Binding the exposed strands of CsgC with a nanobody

An exposed β-strand surface poses a mixed chemical problem: its backbone offers hydrogen bonds at fixed spacing, while its side chains place greasy groups beside charged ones. On the curli assembly protein CsgC from Enterobacterales, the site held valines, a leucine and a methionine close to several arginines. All structures and binding outcomes described here were computed rather than measured.

Target sequence: MHLLLIAAVMSNQLWFDTHNDAQTYVITPMVNLTKACACQVAVSVSQEGVAGSSTSRQSSNVNLSANQPQPLGRMRFSVQPGSKTQIMITVTDGGTLRLEKQITLPNDA

Starting nanobody: QVQLVETGGGLVQPGGSLRLSCTASGFTLSDYSMNWVRQAPGKGLEWLSGIGRTGQNKWYADSVKGRFTISRDNAKNTLYLQMNSLQPDDTAVYFCAKIDFDGFIFNLSGDDDDYWGQGTQVTVSS

Predicted structure:
């Protein structure tokens, strides 16, 4: 006799949906929160290649809903041989909620 | 026929303010996230700001955050950009864009469903 334990795991989630099409990456940062949040969302993109490096930063204060996946942006990058792109995203309410995630392109480098 | 028409551009002195308007026809503005984009002379497109369908969420590029304010009036099918503390680097053609995605947009490239207005010129010069 097996007891089946069904645990609902409710936690804040931050991830990237990625799609690779002919050396173009389409990146959609996604969040799913257990409570609605007046949050700051910030992104930092660092690109390094043969011609040099760059860093770009964006941030906004936004109202994020609870209990549903929601996109935070739409990002496109062409990835050249010998280059790297690093994307860092943070979501915080200025208190106990702080989510961070990063991805480096190309993914399997 | 789908149209987006920008108005409110013009010549302004440094430190001045302008309010841009974008009126939509041929579609219901409240069904879409809306955006402002600019193109300075000899430069590429720069995404500035976006606003969600109900106006609850607003997104800004750091270059304009604190100086520009996006808003919408869905009853009037109109999008606005209030631009304060204008400087010569803000000189550009400003476009209203239907880019049906809520959040920031990085590296603008045309998707099949994007629509753009004809633009309105903003010139900041003394």
């Amino acid at each position: 006799m097996h007891l089946l334990l069904i645990a609902a795991v409710m936690s804040n989630q931050l991830w990237f949906d990625t799609h690779n099409d002919a050396q173009t990456y389409v990146i959609t940062p996604m969040v799913n929160l257990t409570k609605a949040c007046a949050c700051q969302v910030a992104v930092s993109v660092s690109q390094e290649g043969v011609a040099g490096s760059s860093t770009s930063r964006q941030s906004s204060n936004v109202n994020l809903s609870a209990n549903q996946p929601q996109p935070l942006g739409r990002m496109r990058f062409s990835v050249q041989p010998g280059s790297k792109t690093q994307i860092m995203i943070t979501v915080t309410d200025g208190g106990t909620l702080r989510l961070e995630k990063q991805i480096t392109l190309p993914n399997d480098a | 026929q789908v149209q987006l028409v920008e108005t409110g551009g013009g010549l302004v002195q440094p430190g001045g303010s302008l309010r841009l308007s974008c009126t939509a026809s041929g579609f219901t503005l409240s069904d879409y996230s809306m955006n402002w984009v600019r193109q300075a002379p000899g430069k590429g497109l720069e995404w500035l700001s976006g606003i969600g369908r109900t106006g609850q969420n607003k997104w800004y590029a750091d270059s304009v955050k604190g100086r520009f304010t996006i808003s919408r009036d869905n009853a009037k099918n109109t999008l606005y950009l209030q631009m304060n503390s204008l400087q010569p680097d803000d000189t550009a053609v400003y476009f209203c864009a239907k880019i049906d995605f809520d959040g920031f947009i990085f590296n603008l490239s045309g998707d099949d469903d994007d629509y753009w207005g004809q633009g309105t010129q903003v010139t900041v010069s003394s």

Numbering ran sequentially along each chain, without an antibody scheme. At the start, the binder's CDR3 residues Phe104 and Phe106 paired their backbones with target Leu72, Arg74 and Arg76, while CDR2 and the adjoining framework lay along target residues 57 to 63. Each round modified the best design so far, and substitutions were carried forward only where stated.

In round 1, F106L lowered predicted binding. Besides pairing its backbone, binder Phe106 had rested against target Val45, Gln58 and Met75. The variant could not be placed reliably, so a poorer fit of leucine to that patch was only an inference.

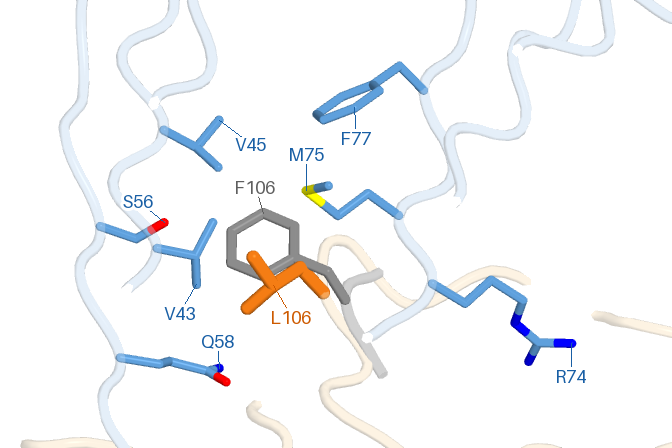
F106L near target Val45, Gln58 and Met75, with the old side chain gray, the new one orange and target residues blue. Here and below, any dashes link polar atoms that lie close in one sampled model; the text goes by what most predictions agree on, which may be fewer bonds.

With D102K+G103N in round 2, predicted binding came out far weaker. Both CDR3 residues had only grazed the target around Leu72 and Gly73, and no dependable pose emerged. Reversing a charge near arginines, or losing glycine's flexibility, may have disturbed the loop.

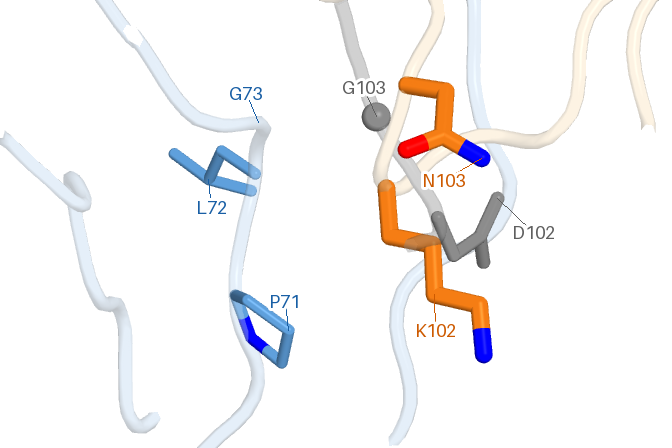
D102K+G103N beside target Pro71, Leu72 and Gly73.

In round 3, F106Y+N107E left the modelled interaction about as strong as before. Binder Tyr106 preserved the backbone pairing and the contacts with target Val45 and Met75, and hydrogen-bonded to Gln47. Binder Glu107 lay against target Arg76 but lacked asparagine's bond to its backbone. Gains and losses may have cancelled.

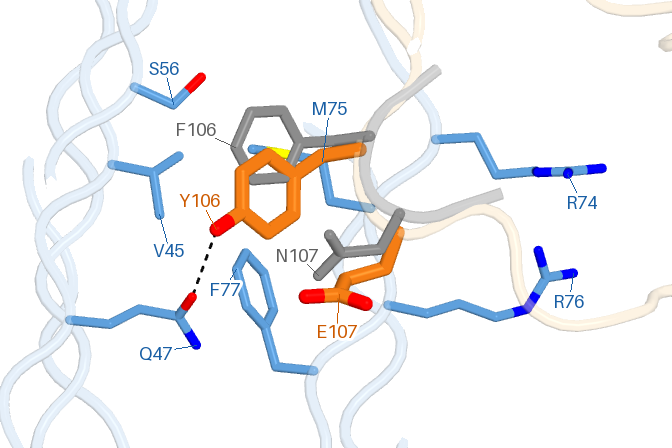
F106Y+N107E with target Val45, Gln47, Met75 and Arg76.

In round 4, I105F+F106P sharply lowered predicted binding, leaving no trustworthy pose. Binder Ile105 had hardly reached target Arg74, whereas its neighbour Phe106 had paired with the target backbone. Proline has no amide hydrogen to donate, which makes it a poor strand partner.

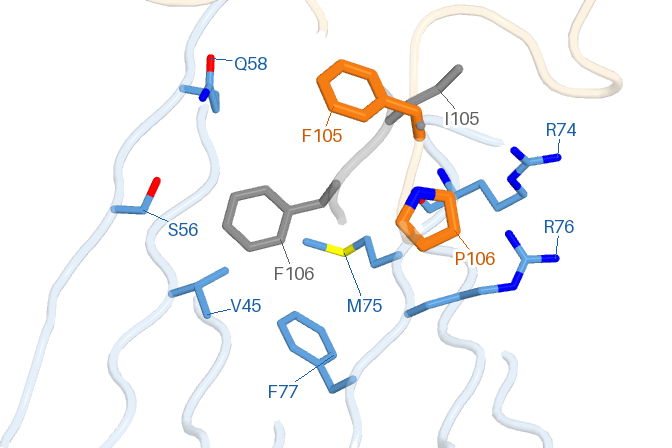
I105F+F106P laid onto the earlier pose, near target Arg74, Met75 and Arg76.

With N57Q+I105Q in round 5, computed binding was far weaker. Binder Asn57, in CDR2, had hydrogen-bonded to the backbone of target Asn63, and glutamine's extra carbon might have misplaced the amide. The pose was uncertain, however, and the CDR3 substitution could also have contributed.

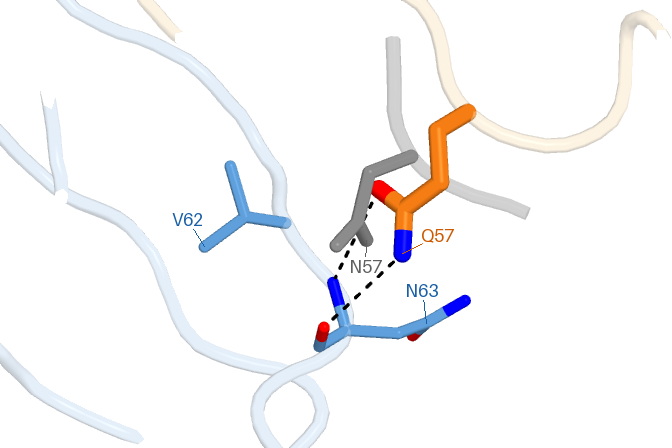
N57Q beside target Val62 and Asn63.

In round 6, N57R+F101Y severely undermined the predicted interaction. The pair replaced the same asparagine and added a hydroxyl to the CDR3 ring that had covered target Pro71, Gly73 and Arg74. No reliable structure resulted, and the two effects could not be separated.

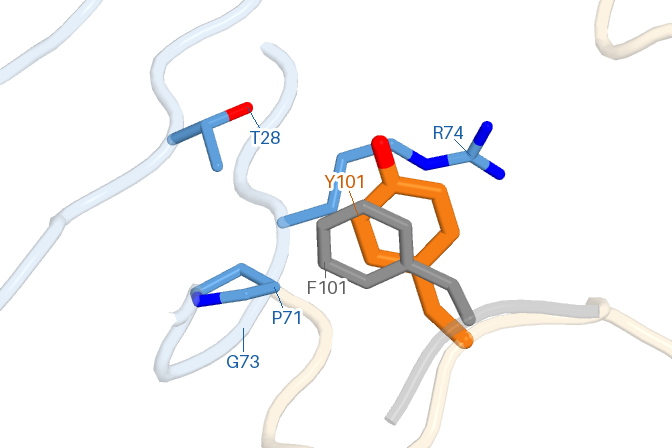
F101Y with target Thr28, Pro71, Gly73 and Arg74.

In round 7, I105F greatly raised predicted binding and was carried forward. Where isoleucine had only brushed target Arg74, binder Phe105 settled against both Gly73 and Arg74. A flat ring plausibly suited the open space over glycine and the long arginine side chain. This also pointed to proline as the liability in round 4.

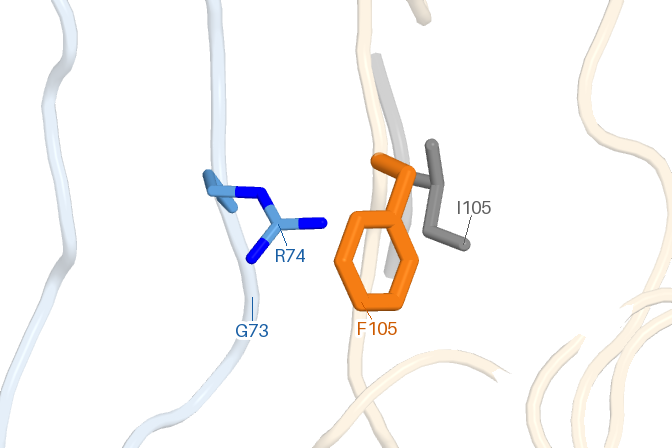
I105F beside target Gly73 and Arg74.

With L29I in round 8, predicted binding about equalled that of the best design so far. Neither side chain at this CDR1 position made lasting contact with the target, and leucine stayed.

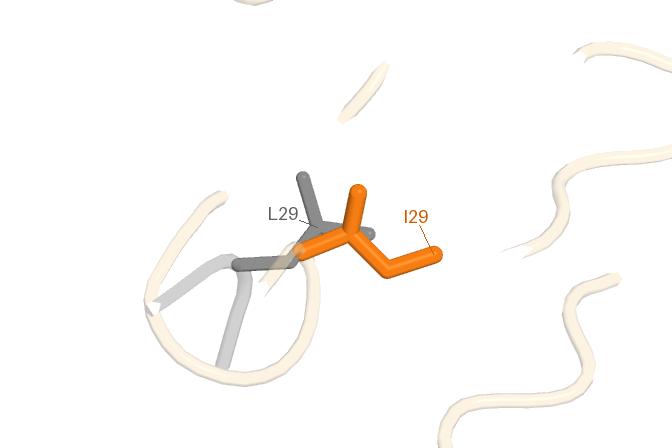
L29I, with no target residue close enough to draw.

In round 9, F101Q+F105Q undermined the modelled interaction. Binder Gln101 still touched target Pro71 and Arg74, but Gln105 scarcely reached Arg74, and neither packed against Gly73. Lost aromatic surface apparently outweighed gains elsewhere, including a backbone bond from binder Asp102 to target Gly73.

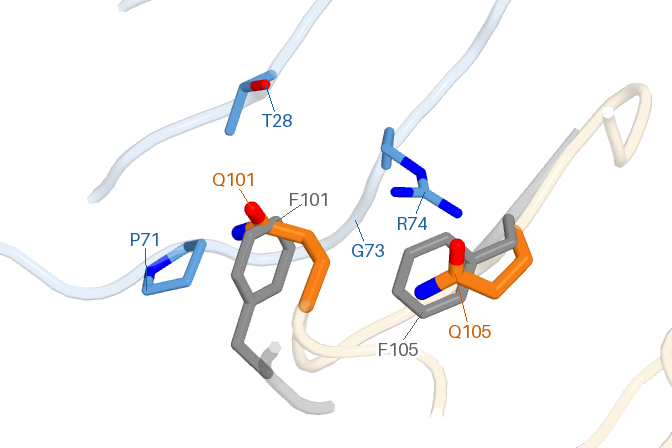
F101Q+F105Q near target Pro71, Gly73 and Arg74.

In round 10, F105Y+D111K lowered predicted binding steeply and left the pose unresolved. Tyrosine added a hydroxyl to the ring over target Gly73 and Arg74, while lysine put positive charge where binder Asp111 had skirted target Arg76. Either a buried polar group or charge repulsion could have been costly.

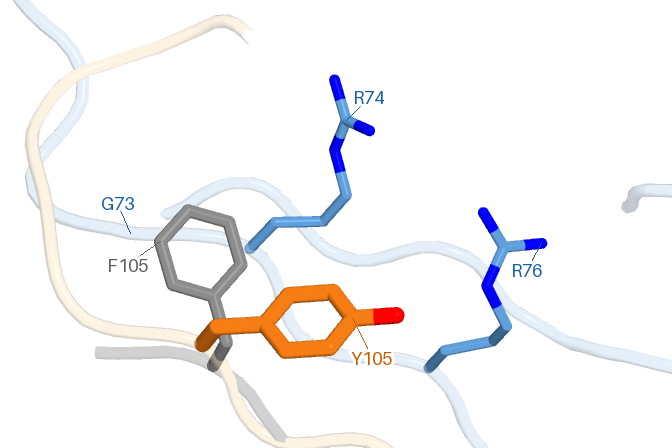
F105Y with target Gly73, Arg74 and Arg76.

With W59Y in round 11, computed binding came out far weaker. Binder Trp59, in CDR2, had spanned target Val41 and Val62, but tyrosine reached only Val62. The larger indole probably covered this hydrophobic patch better, and a new contact between binder Asp112 and target Arg74 did not compensate.

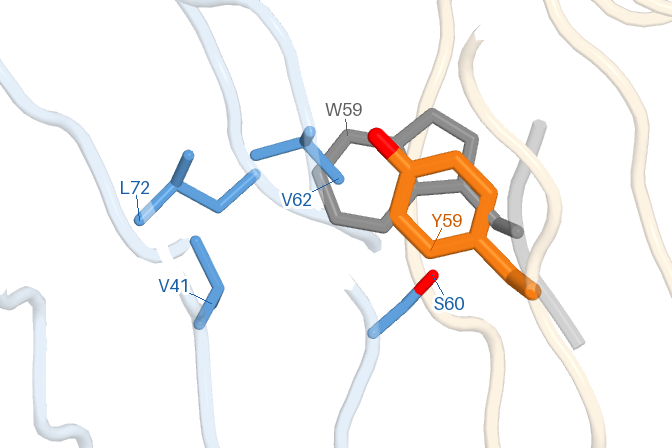
W59Y near target Val41, Val62 and Leu72.

In round 12, N107Y badly undermined the predicted interaction. Binder Asn107 had leaned on target Arg76 and hydrogen-bonded to its backbone. A bulky ring probably could not reproduce the short amide's geometry, although there was no dependable pose to confirm this.

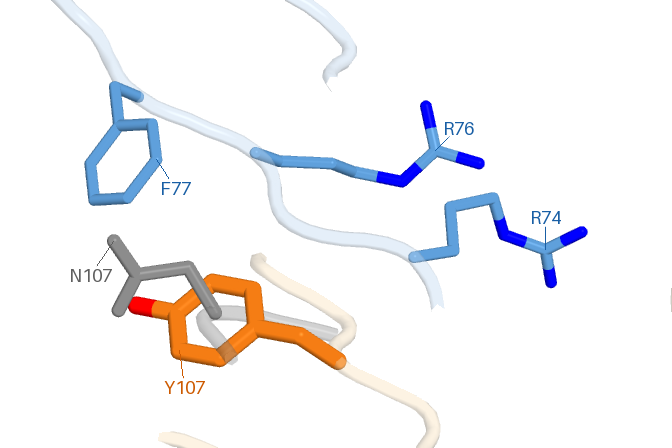
N107Y laid onto the earlier pose, beside target Arg74, Arg76 and Phe77.

In round 13, D114Q greatly lowered predicted binding. Binder Asp114, salt-bridged to target Arg74 at the start, by now only grazed it, and glutamine made no steady contact. Elsewhere, binder Tyr60 and Asp62 lost hydrogen bonds to target Ser60 and Ser59, and binder Phe104 lost contact with target Val41. The acid may have helped position CDR3 or attract the arginine, since its direct contact explained little.

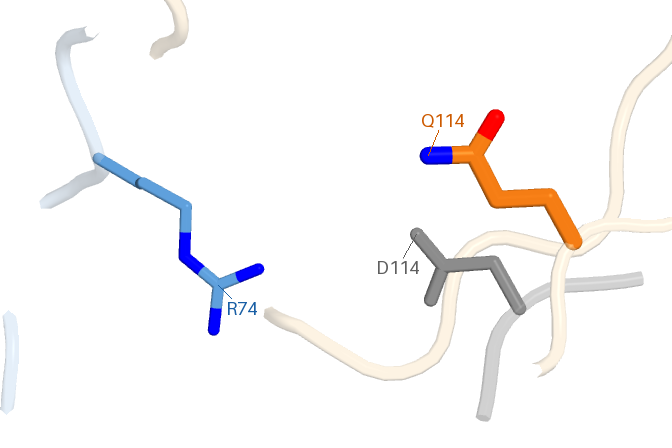
D114Q near target Arg74.

With N57R+S109I in round 14, modelled binding was far weaker, and the complex could not be placed with confidence. Binder Asn57 had hydrogen-bonded to target Asn63, and binder Ser109 to target Arg76. Both small polar side chains gave way to larger ones, and either change could have been responsible.

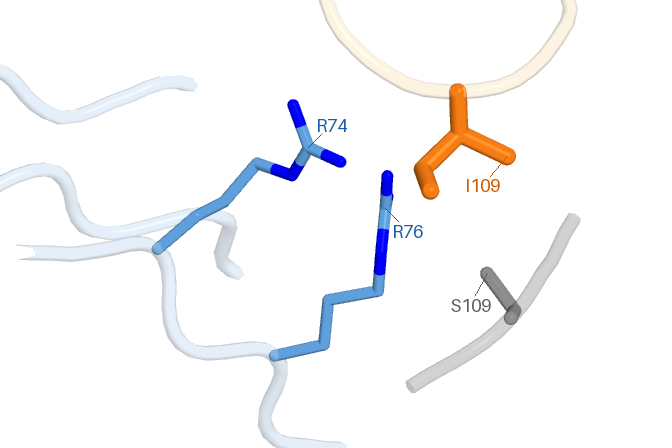
S109I laid onto the earlier pose, near target Arg74 and Arg76.

In round 15, L29I+D113I reinforced the predicted interaction, and both substitutions were kept. Neither position touched the target steadily before or after, so the contacts offered no explanation. Because L29I alone had been neutral, the gain seemed to require D113I in CDR3, perhaps through loop shape.

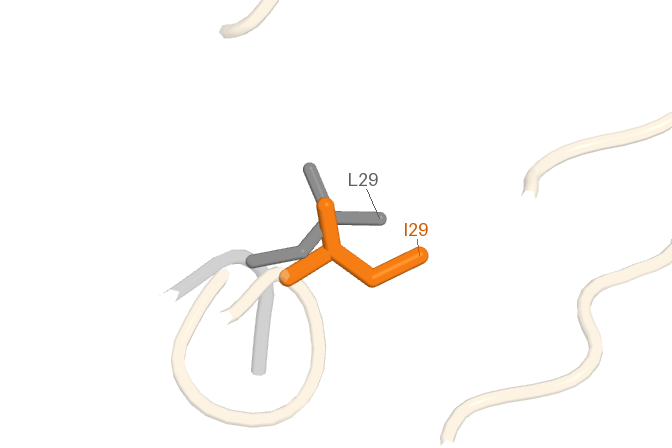
L29I, with no target residue near enough to show.

In round 16, K58T+F106I raised predicted binding, and both were retained. Binder position 58, in CDR2, remained at the fringe of target Ser60 and Asn61. Binder Ile106 preserved the backbone pairing and the contact with target Met75, exchanging Val43, Val45 and Gln58 for Phe77. Binder Asn57 gained a hydrogen bond to target Asn63, while binder Trp59 lost target Val41. Isoleucine's β-branching favors a strand, which might explain its contrast with leucine, but the background differed and neither substitution was tested alone.

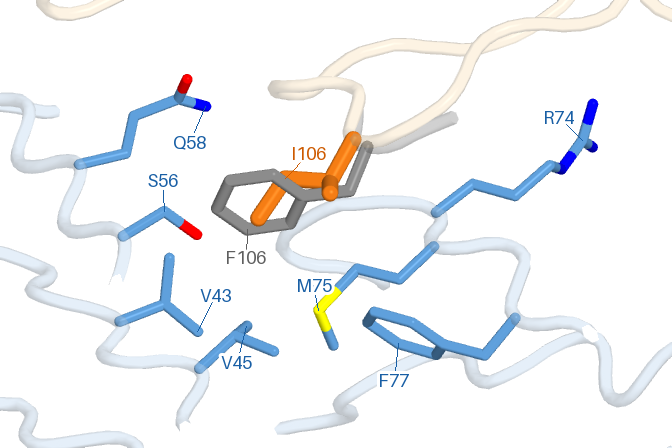
F106I with target Val45, Gln58, Met75 and Phe77.

The best design overall combined L29I+K58T+I105F+F106I+D113I. Its interface was modelled with confidence, and its predicted binding was far better than that of the start.

Final sequence: QVQLVETGGGLVQPGGSLRLSCTASGFTISDYSMNWVRQAPGKGLEWLSGIGRTGQNTWYADSVKGRFTISRDNAKNTLYLQMNSLQPDDTAVYFCAKIDFDGFFINLSGDDIDYWGQGTQVTVSS

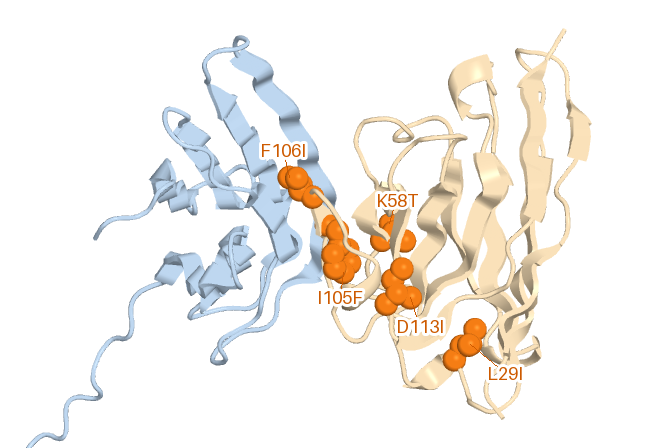
The final complex, with the target pale blue, the binder pale orange and side chains that differ from the start as orange spheres.

Taken together, the predictions favored a binder whose positions 104 and 106 paired with the backbone of target Leu72, Arg74 and Arg76. Phenylalanines at binder positions 101, 104 and 105 covered that stretch, with the clearest evidence for Phe105. Position 106 accommodated phenylalanine or, alongside other substitutions, tyrosine or isoleucine. The favored binder also kept a broad tryptophan at 59 over target Val62, small polar side chains at 57, 107 and 109, and acids at 112 and 114, with Asp112 finally salt-bridging target Arg74 and Arg76.

The predictions argued against leucine or proline at binder position 106, tyrosine at 59 or 107, and glutamine at 114. More tentatively, because these came only in pairs, they disfavored lengthening binder Asn57, making its rings at 101 and 105 more polar, and adding lysine to CDR3 near this arginine-rich surface.